# Editing a minibinder against a PemK/MazF family toxin

The target is a bacterial type II toxin-antitoxin system PemK/MazF family toxin.

Target sequence: MKDQFEVWRYDFGKDKGGEHPAILISHPDICARGKVVNVLFCTSQRQSRRPYPHEVLLNGADGMDWETFCDCSVLYAVKSAALFGKRGKVTLERRRAIRAQVRNLFRLMATD

Starting binder sequence: MTDYQEIELLAKRVFESSDTLGEFLDKSREAAAELLDKGEQKKANIYAIIITYVDFEAGGDLSKVTAFVNE

This is the structural model for those sequences.
């Protein structure tokens, strides 16, 4: 059973470099029972760089082996059954940062 | 028609056929699942934006759902 803000592994396909961390952002009830869930794409960075404005930095406290950027602008609909290898759950502060970035994405889209 | 326009129209039709937020979200997730089954990953991702917006902004408040979909 999955929960909101858990970090799982997912194969995003060849054009996204294959397997990456994915963070569940669907409503908790959908994470727990849904056949399709929404996730944010993450990319592991072995070389230090600063996150772009739409990225949230994750680390070992969030269940990552490496510095990892959660790209809050890359939203995927995925089959829940295709998620595997749970890595953990992001910290409360990271959840707040992720929510802020996702809301900002919607505000940018709504200003048209 | 762009993929965004196509998905906005789909979401509007689902909203017009739904009496509650829960019904809209259930039908929307079914539609996204059908898109995935057809291999339409990009369209499913666009619909996920709409679903996620409702989850984050509306918080279960139907008045917020109505305002979002009617824009």
């Amino acid at each position: 059973m999955k929960d909101q803000f858990e970090v799982w592994r997912y194969d995003f396909g060849k054009d996204k470099g294959g397997e990456h961390p994915a963070i569940l952002i669907s409503h908790p009830d959908i994470c727990a029972r849904g056949k399709v869930v929404n996730v944010l794409f993450c990319t592991s960075q072995r070389q230090s760089r600063r996150p772009y404005p739409h990225e949230v930095l994750l680390n070992g406290a969030d269940g990552m082996d490496w510095e990892t950027f959660c790209d809050c602008s890359v939203l995927y609909a995925v089959k829940s059954a295709a998620l595997f290898g749970k890595r953990g759950k992001v910290t409360l502060e990271r959840r707040r940062a992720i929510r802020a970035q996702v809301r900002n994405l919607f505000r940018l889209m709504a200003t048209d | 028609m762009t993929d965004y326009q196509e998905i906005e129209l789909l979401a509007k039709r689902v909203f017009e056929s739904s009496d509650t937020l829960g019904e809209f979200l259930d039908k929307s997730r079914e539609a996204a699942a059908e898109l995935l089954d057809k291999g339409e990953q990009k369209k499913a991702n666009i619909y996920a934006i709409i679903i996620t917006y409702v989850d984050f902004e509306a918080g279960g408040d139907l008045s917020k759902v109505t305002a979002f979909v009617n824009e």

Every structure and outcome here is a computed prediction, and none comes from an experiment.

## The binder's helices and tail

Binder Arg29 rests on target Ile30, while binder Asn45 touches target Tyr76 and hydrogen-bonds to the Ala77 backbone. True or false: relative to the starting design, Arg29Met with Asn45Met would favor binding?

False; the pair is predicted to disfavor it, and the variant cannot be placed reliably on the target. Methionine cannot replace the asparagine's hydrogen bond, a plausible cost, though either edit could be responsible. The starting design remains the template, the best design so far and the base for further edits.

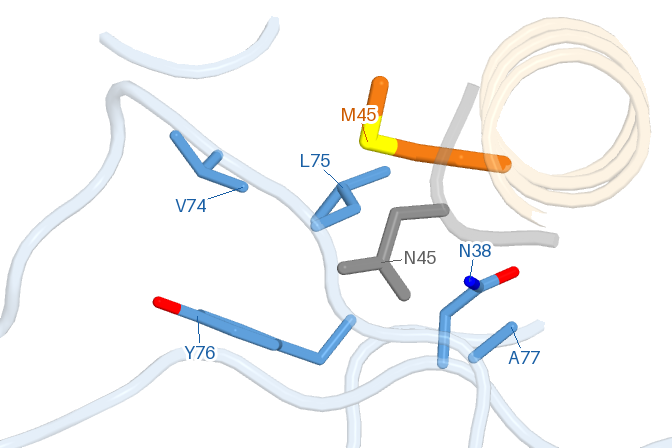
Asn45Met near target Leu75, Tyr76 and Ala77, with the old side chain gray, the new one orange and target residues blue. These views use one predicted model apiece and draw its polar contacts as dashes; only those that persist from model to model count as bonds in the text.

Binder Glu8, in helix 1, has no stable target contact, and binder Ile49, in helix 3, lies against target Leu75 and Phe106. Would Glu8Arg with Ile49Arg hurt the binder's grip?

No, the predicted grip improves greatly, and this variant becomes the template. Arg49 touches target Leu75 and Met109, Arg8 finds no steady partner, and binder Ala48 leaves target Ala77. Arginine's long stem and polar tip may suit this partly hydrophobic patch, but the contacts do little to explain so large a gain, and neither edit can take sole credit.

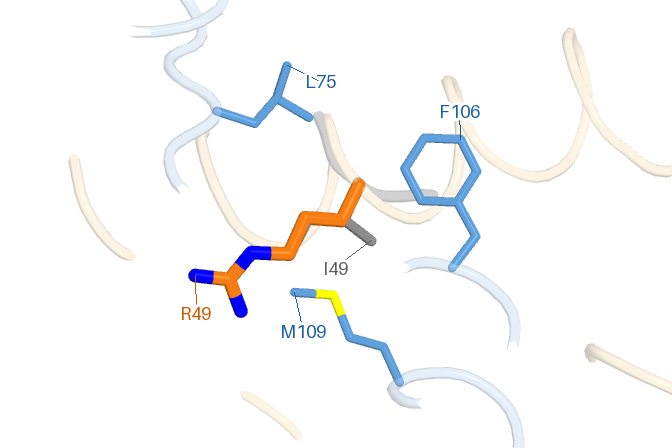
Ile49Arg beside target Leu75, Phe106 and Met109.

Val69, in the binder's tail loop, makes no lasting contact with the target. Is Val69Lys worth pursuing for binding?

Yes, it is predicted to bind better and joins the template. Lys69 has no steady partner either. Elsewhere, binder Arg8 gains a hydrogen bond to the target's Met109 backbone and binder Leu25 meets target His27 and Ile30, while binder Glu57 loses its salt bridge to target Arg103. The benefit appears indirect.

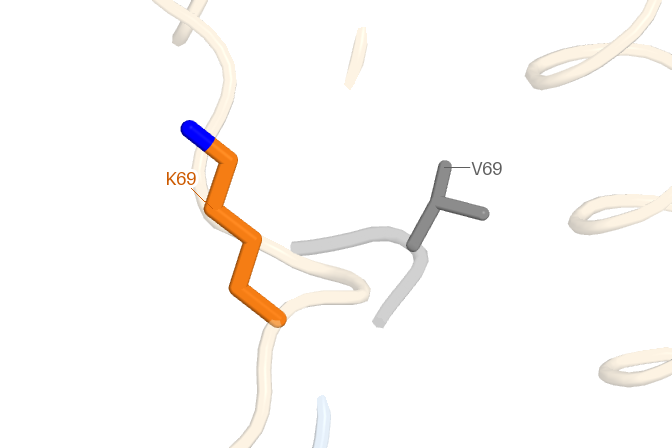
Val69Lys, with the old binder laid onto the new pose and no target residue close enough to draw.

## Binder helices 2 and 3 along the target surface

Binder Asp55, in helix 3, sits against target His27. Is Asp55Leu predicted to strengthen or weaken binding?

It is predicted to weaken it severely, and no dependable bound arrangement emerges. Leucine is similar in shape but has no charge or hydrogen-bonding group on its side chain, so the spot beside target His27 may need polarity.

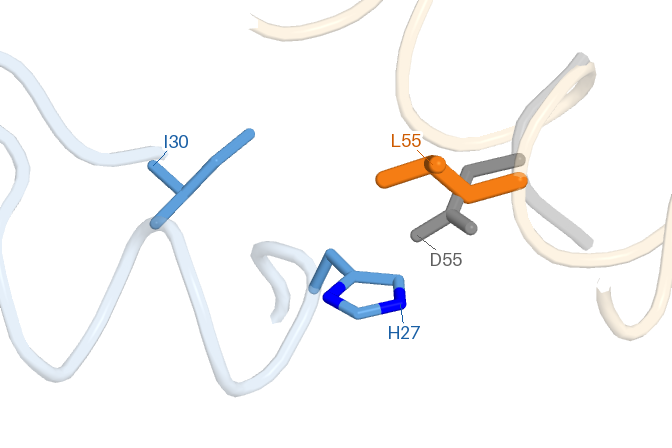
Asp55Leu near target His27 and Ile30.

Binder Arg29, in helix 2, now touches target Gly34. Binder Phe56, in helix 3, nestles among target Ile25, Arg99 and Val102, its backbone hydrogen-bonded to Arg103. Do Arg29Ser and Phe56Ile make a better binder?

No, predicted binding is about the same, so the template stays. Ser29 hydrogen-bonds to the target's Val36 backbone, and Ile56 touches target Val102 and Arg103. A smaller hydrophobic residue may suffice at position 56, or the edits may offset each other.

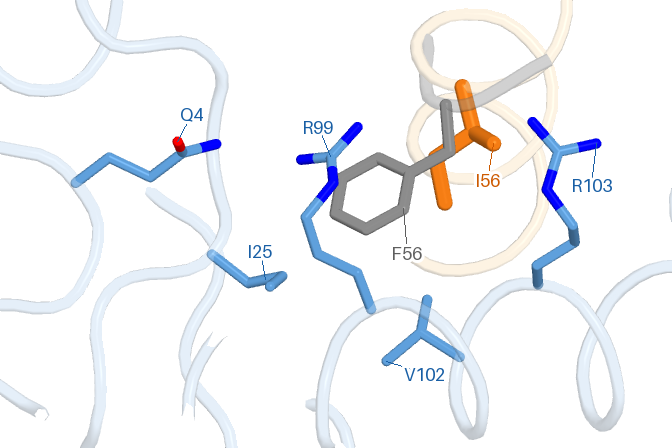
Phe56Ile among target Ile25, Arg99, Val102 and Arg103.

Binder Leu36, in helix 2, presses on target Val36 and Val78, while binder Glu57 only grazes target Arg103. True or false: relative to the template, Leu36Phe with Glu57Asn would favor binding?

False; predicted binding is far worse, with no trustworthy model of the complex. A rigid ring may crowd the target's valines, and removing a negative charge near its Arg103 could also hurt. The two effects cannot be separated.

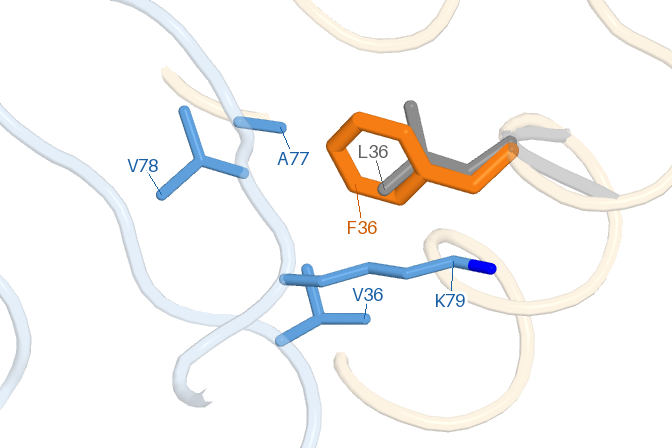
Leu36Phe, laid onto the earlier design's pose, near target Val36, Ala77, Val78 and Lys79.

## Around target Phe106

Binder Tyr53, in helix 3, contacts target Arg103, Phe106 and Arg107, hydrogen-bonding to the last. Would Tyr53Met hurt the binder's grip?

Yes, it is expected to weaken binding. Met53 keeps target Phe106 and reaches Ala110 but loses both arginines. A flexible chain probably cannot replace the broad ring against which those side chains lie.

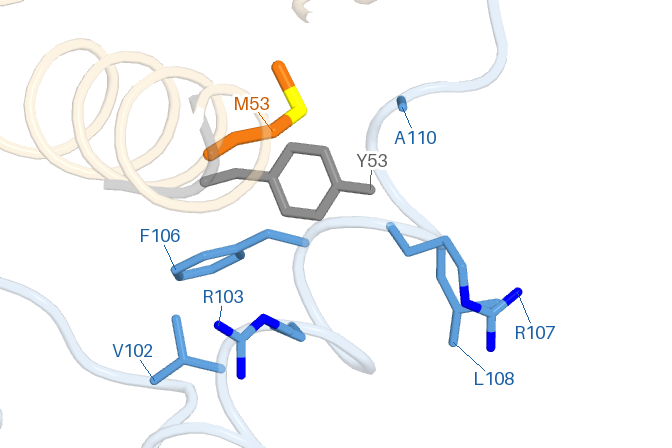
Tyr53Met near target Arg103, Phe106, Arg107 and Ala110.

In the template, binder Arg49 touches target Phe106 and hydrogen-bonds to the Leu105 backbone. Is Arg49Ala worth pursuing?

No, it is predicted to bind worse. Ala49 touches target Phe106 and Met109, but the hydrogen bond disappears, and neighboring binder residues Ala48, Ile50 and Thr52 lose packing. This suggests that arginine's reach and polar tip both help here.

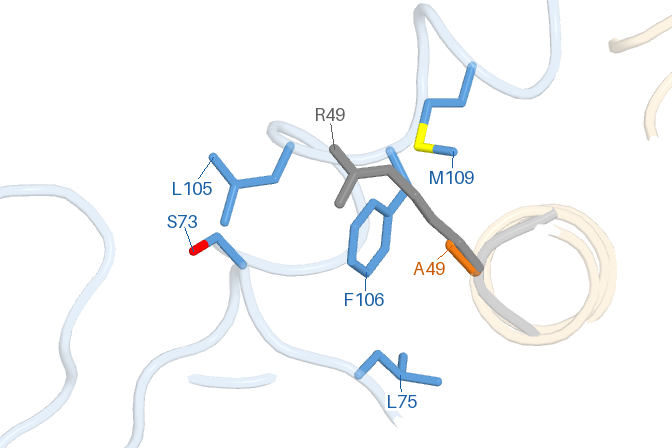
Arg49Ala near target Leu75, Leu105, Phe106 and Met109.

Binder Phe56 lies among target Ile25, Arg99 and Val102, whereas Asn70 in the binder's tail has no regular partner. Are Phe56Tyr and Asn70Leu together predicted to strengthen or weaken binding?

They are predicted to weaken it sharply. The binder shifts, Tyr56 lands on target Phe106, and binder Leu25 leaves target His27 and Ile30. Leu70 makes no steady contact. The added hydroxyl may fit poorly where phenylalanine sits, though the tail edit could also contribute.

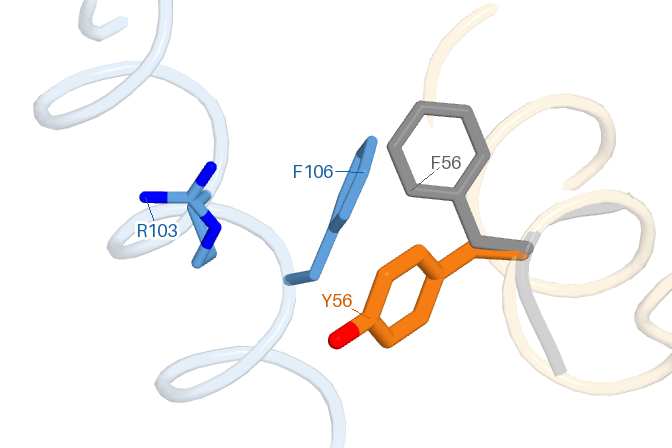
Phe56Tyr near target Arg103 and Phe106, with the old binder laid onto the new pose.

## The target's strands and nearby helix

Binder Ala32, in helix 2, just brushes target Val36, and binder Ile51, in helix 3, hardly reaches target Asn38. Do Ala32Met and Ile51Ser make a better binder?

Yes, predicted binding improves, and both edits enter the template. Met32 extends to target Asn38 and Ala77, while Ser51 remains marginal. Binder Tyr4 also engages target Met109, and binder Arg49 hydrogen-bonds to the target's Ser73 backbone. Methionine may fill space that alanine leaves empty, but neither edit is tested alone.

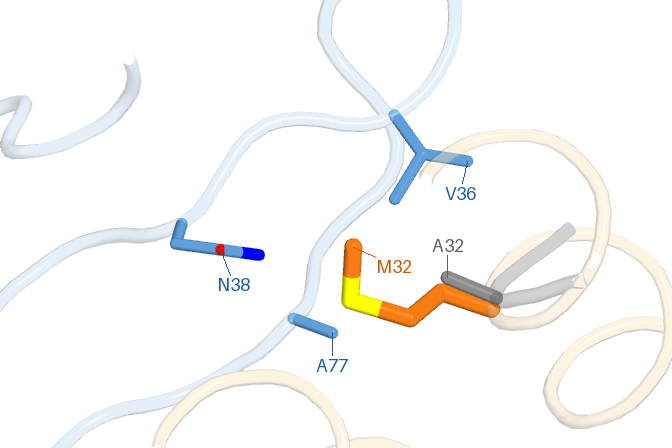
Ala32Met beside target Val36, Asn38 and Ala77.

Binder Tyr53 now spans target Arg103, Phe106, Arg107 and Leu108. True or false: relative to the new template, Tyr53Ile would favor binding?

False; it is predicted to disfavor binding. Ile53 reaches only target Phe106 and Ala110, and binder Arg8 and Phe56 lose hydrogen bonds to the target. As with methionine, hydrophobicity alone seems unable to replace tyrosine's breadth.

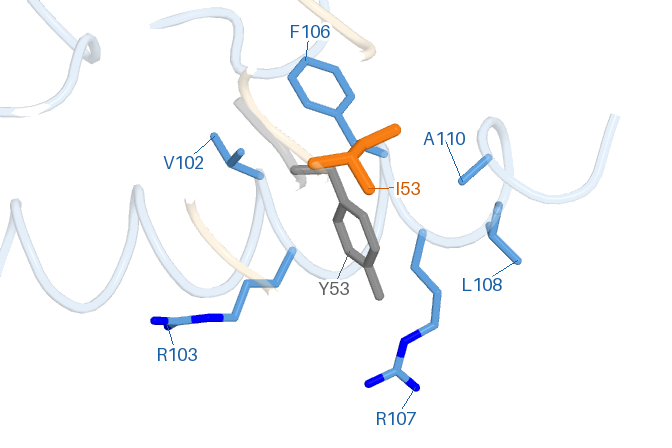
Tyr53Ile near target Arg103, Phe106, Arg107 and Leu108.

Binder Gln41, in helix 3, leans on target Tyr76 and hydrogen-bonds to the Ala77 backbone. Would Gln41Ile loosen the binder's hold?

Yes, modelled binding weakens, and Ile41 has no persistent target contact. The strand's exposed backbone probably calls for a polar partner, which glutamine's amide supplies and isoleucine cannot.

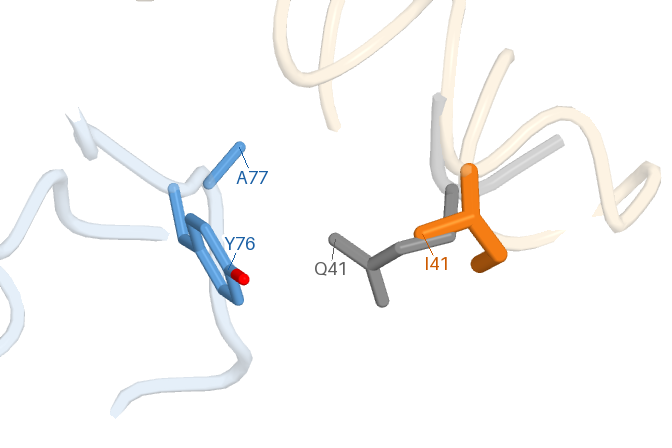
Gln41Ile beside target Tyr76 and Ala77.

Binder Arg29 now lies over target Gly34 and Val36, and binder Phe56 contacts target Ile25, Arg99, Val102 and Arg103. Is Arg29Pro with Phe56Met worth pursuing?

No, this variant is expected to bind worse. Pro29 touches target Ile30, and Met56 keeps the ring's partners except target Ile25. Proline lacks the backbone hydrogen that a helix uses for bonding and may strain helix 2, although this pair does not isolate its effect.

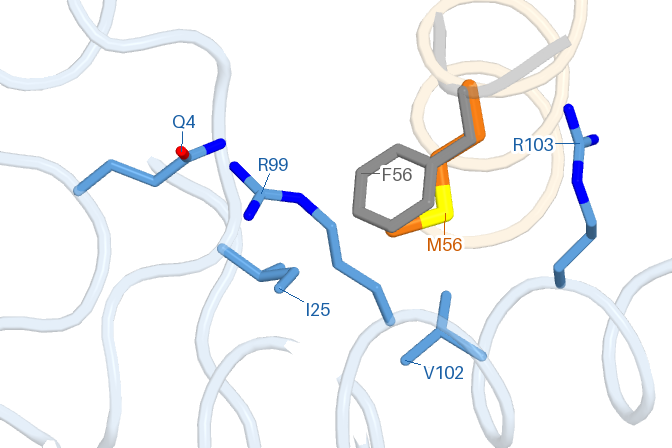
Phe56Met among target Ile25, Arg99, Val102 and Arg103.

In binder helix 3, Ala44 and Ser51 make only glancing contact with target Ala77 and Asn38, respectively. Are Ala44Tyr and Ser51Gln predicted to strengthen or weaken binding?

They are predicted to weaken it greatly. Tyr44 hydrogen-bonds to target Asn38 and touches Ala77, while Gln51 skims target Ile30. However, binder Leu25, Arg29 and Met32 all lose contacts. The added bulk may displace helix 2, costing more than the new bond provides.

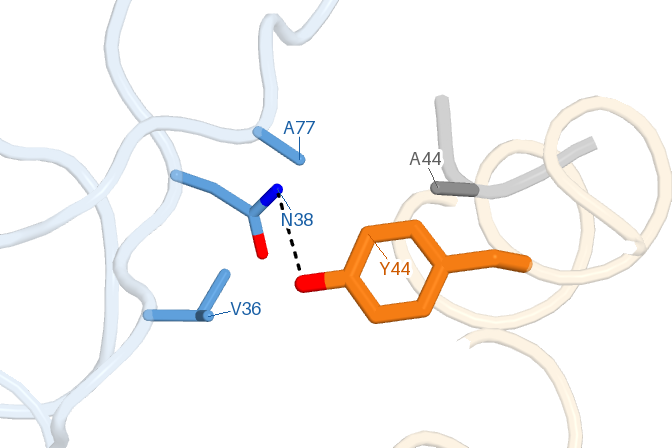
Ala44Tyr near target Val36, Asn38 and Ala77.

Binder Asp37, in helix 2, forms a salt bridge with target Lys79. Does Asp37Ser make a better binder?

No, predicted binding hardly differs, and the template keeps Asp37. The bridge disappears, as does binder Leu36's contact with that lysine. The charge pair may add little because water competes for both partners.

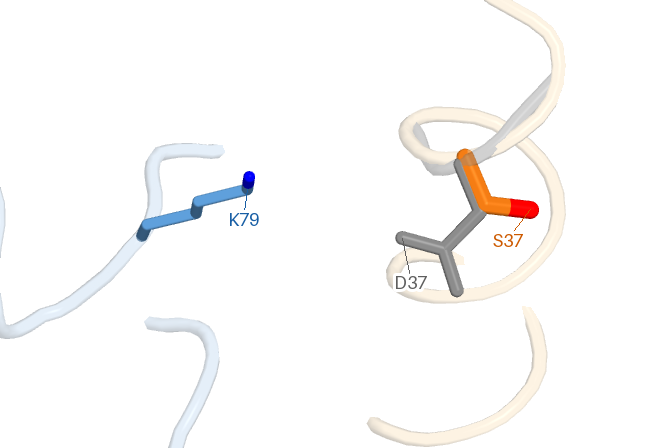
Asp37Ser beside target Lys79.

## The patches at target Val36 and Arg103

Binder Arg29 covers target Gly34 and Val36, while binder Phe56 meets target Ile25, Arg99, Val102 and Arg103. True or false: relative to the template, Arg29Val with Phe56Met would favor binding?

False; computed binding is essentially unaffected, and neither edit is kept. Val29 touches target Ile30 and Lys35, and Met56 holds target Arg99, Val102 and Arg103. Since methionine is tolerated here, proline is the likelier cause of the earlier pair's decline.

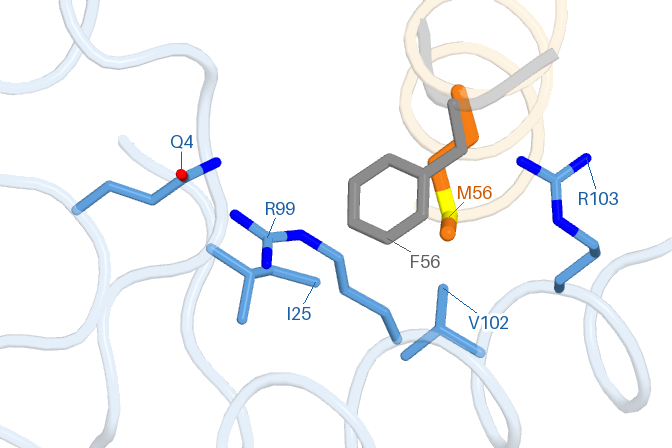
Phe56Met with target Gln4, Ile25, Arg99, Val102 and Arg103.

Binder Tyr53 lies across target Arg103, Phe106, Arg107 and Leu108. Would Tyr53Gln hurt the binder's grip?

Yes, the predicted grip weakens. Gln53 retains only target Phe106, and binder Ile50 loses target Leu108. Polar and hydrophobic replacements both fall short, which points to tyrosine's large, flat side chain as the useful feature.

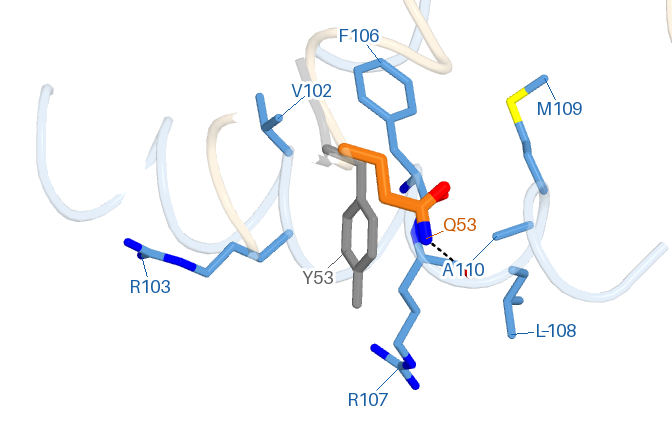
Tyr53Gln near target Arg103, Phe106, Arg107 and Leu108.

Binder Arg29 rests against target Gly34 and Val36. Is Arg29Tyr worth pursuing?

Not for binding, which is predicted to stay about level. Tyr29 hydrogen-bonds to target Ser26 and Asn38 and lies along Ile30 and Val36 through Asn38. Meanwhile, binder Met32 loses target Asn38 and binder Tyr4 loses target Met109, so gains and losses may cancel. The template is unchanged.

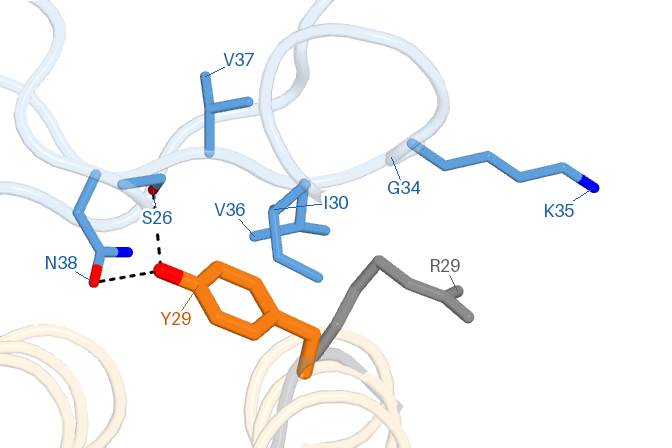
Arg29Tyr near target Ser26, Ile30, Val36 and Asn38.

## The whole interface

The best design carries Glu8Arg, Ala32Met, Ile49Arg, Ile51Ser and Val69Lys. Its interface is confidently modelled, and it is predicted to bind far better than the start.

Final binder sequence: MTDYQEIRLLAKRVFESSDTLGEFLDKSREAMAELLDKGEQKKANIYARISTYVDFEAGGDLSKVTAFKNE

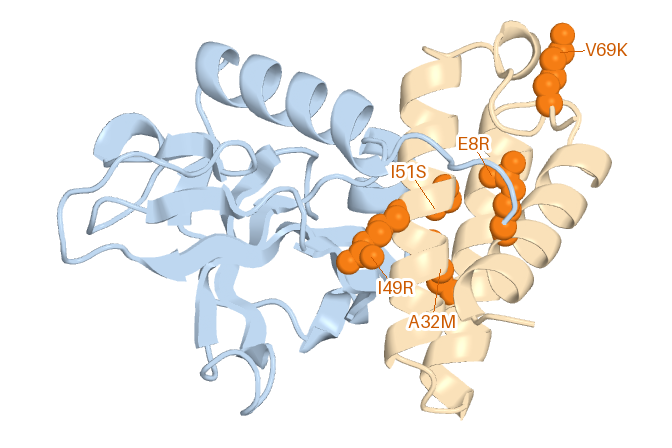
The final complex, with the target pale blue, the binder pale orange and side chains that differ from the start as orange spheres.

What does this target want from a binder?

The clearest predicted preferences lie along binder helix 3. They are tyrosine at 53 to span target Arg103 and Phe106 through Leu108, arginine at 49 to combine packing with a bond to the target's backbone, and aspartate at 55 beside target His27. Binder Gln41, and probably Asn45, should supply amides to the target's Ala77 backbone.

Paired edits suggest, less firmly, flexible hydrophobic residues at binder positions 32 and 36 against the target's strands, small residues at 44 and 51, and a nonpolar one at 56. Binder Arg8 reaches the target's Met109 backbone, and binder Lys69 is favored without any steady contact. Binder position 29 accepts varied side chains, and the salt bridge at 37 appears dispensable.

The predictions argue against removing the binder's ring at 53, trimming 49 to alanine, or making 41 or 55 hydrophobic. Proline at 29, phenylalanine at 36, tyrosine at 56 and added bulk at 44 and 51 are also suspect, though each appears only alongside another edit.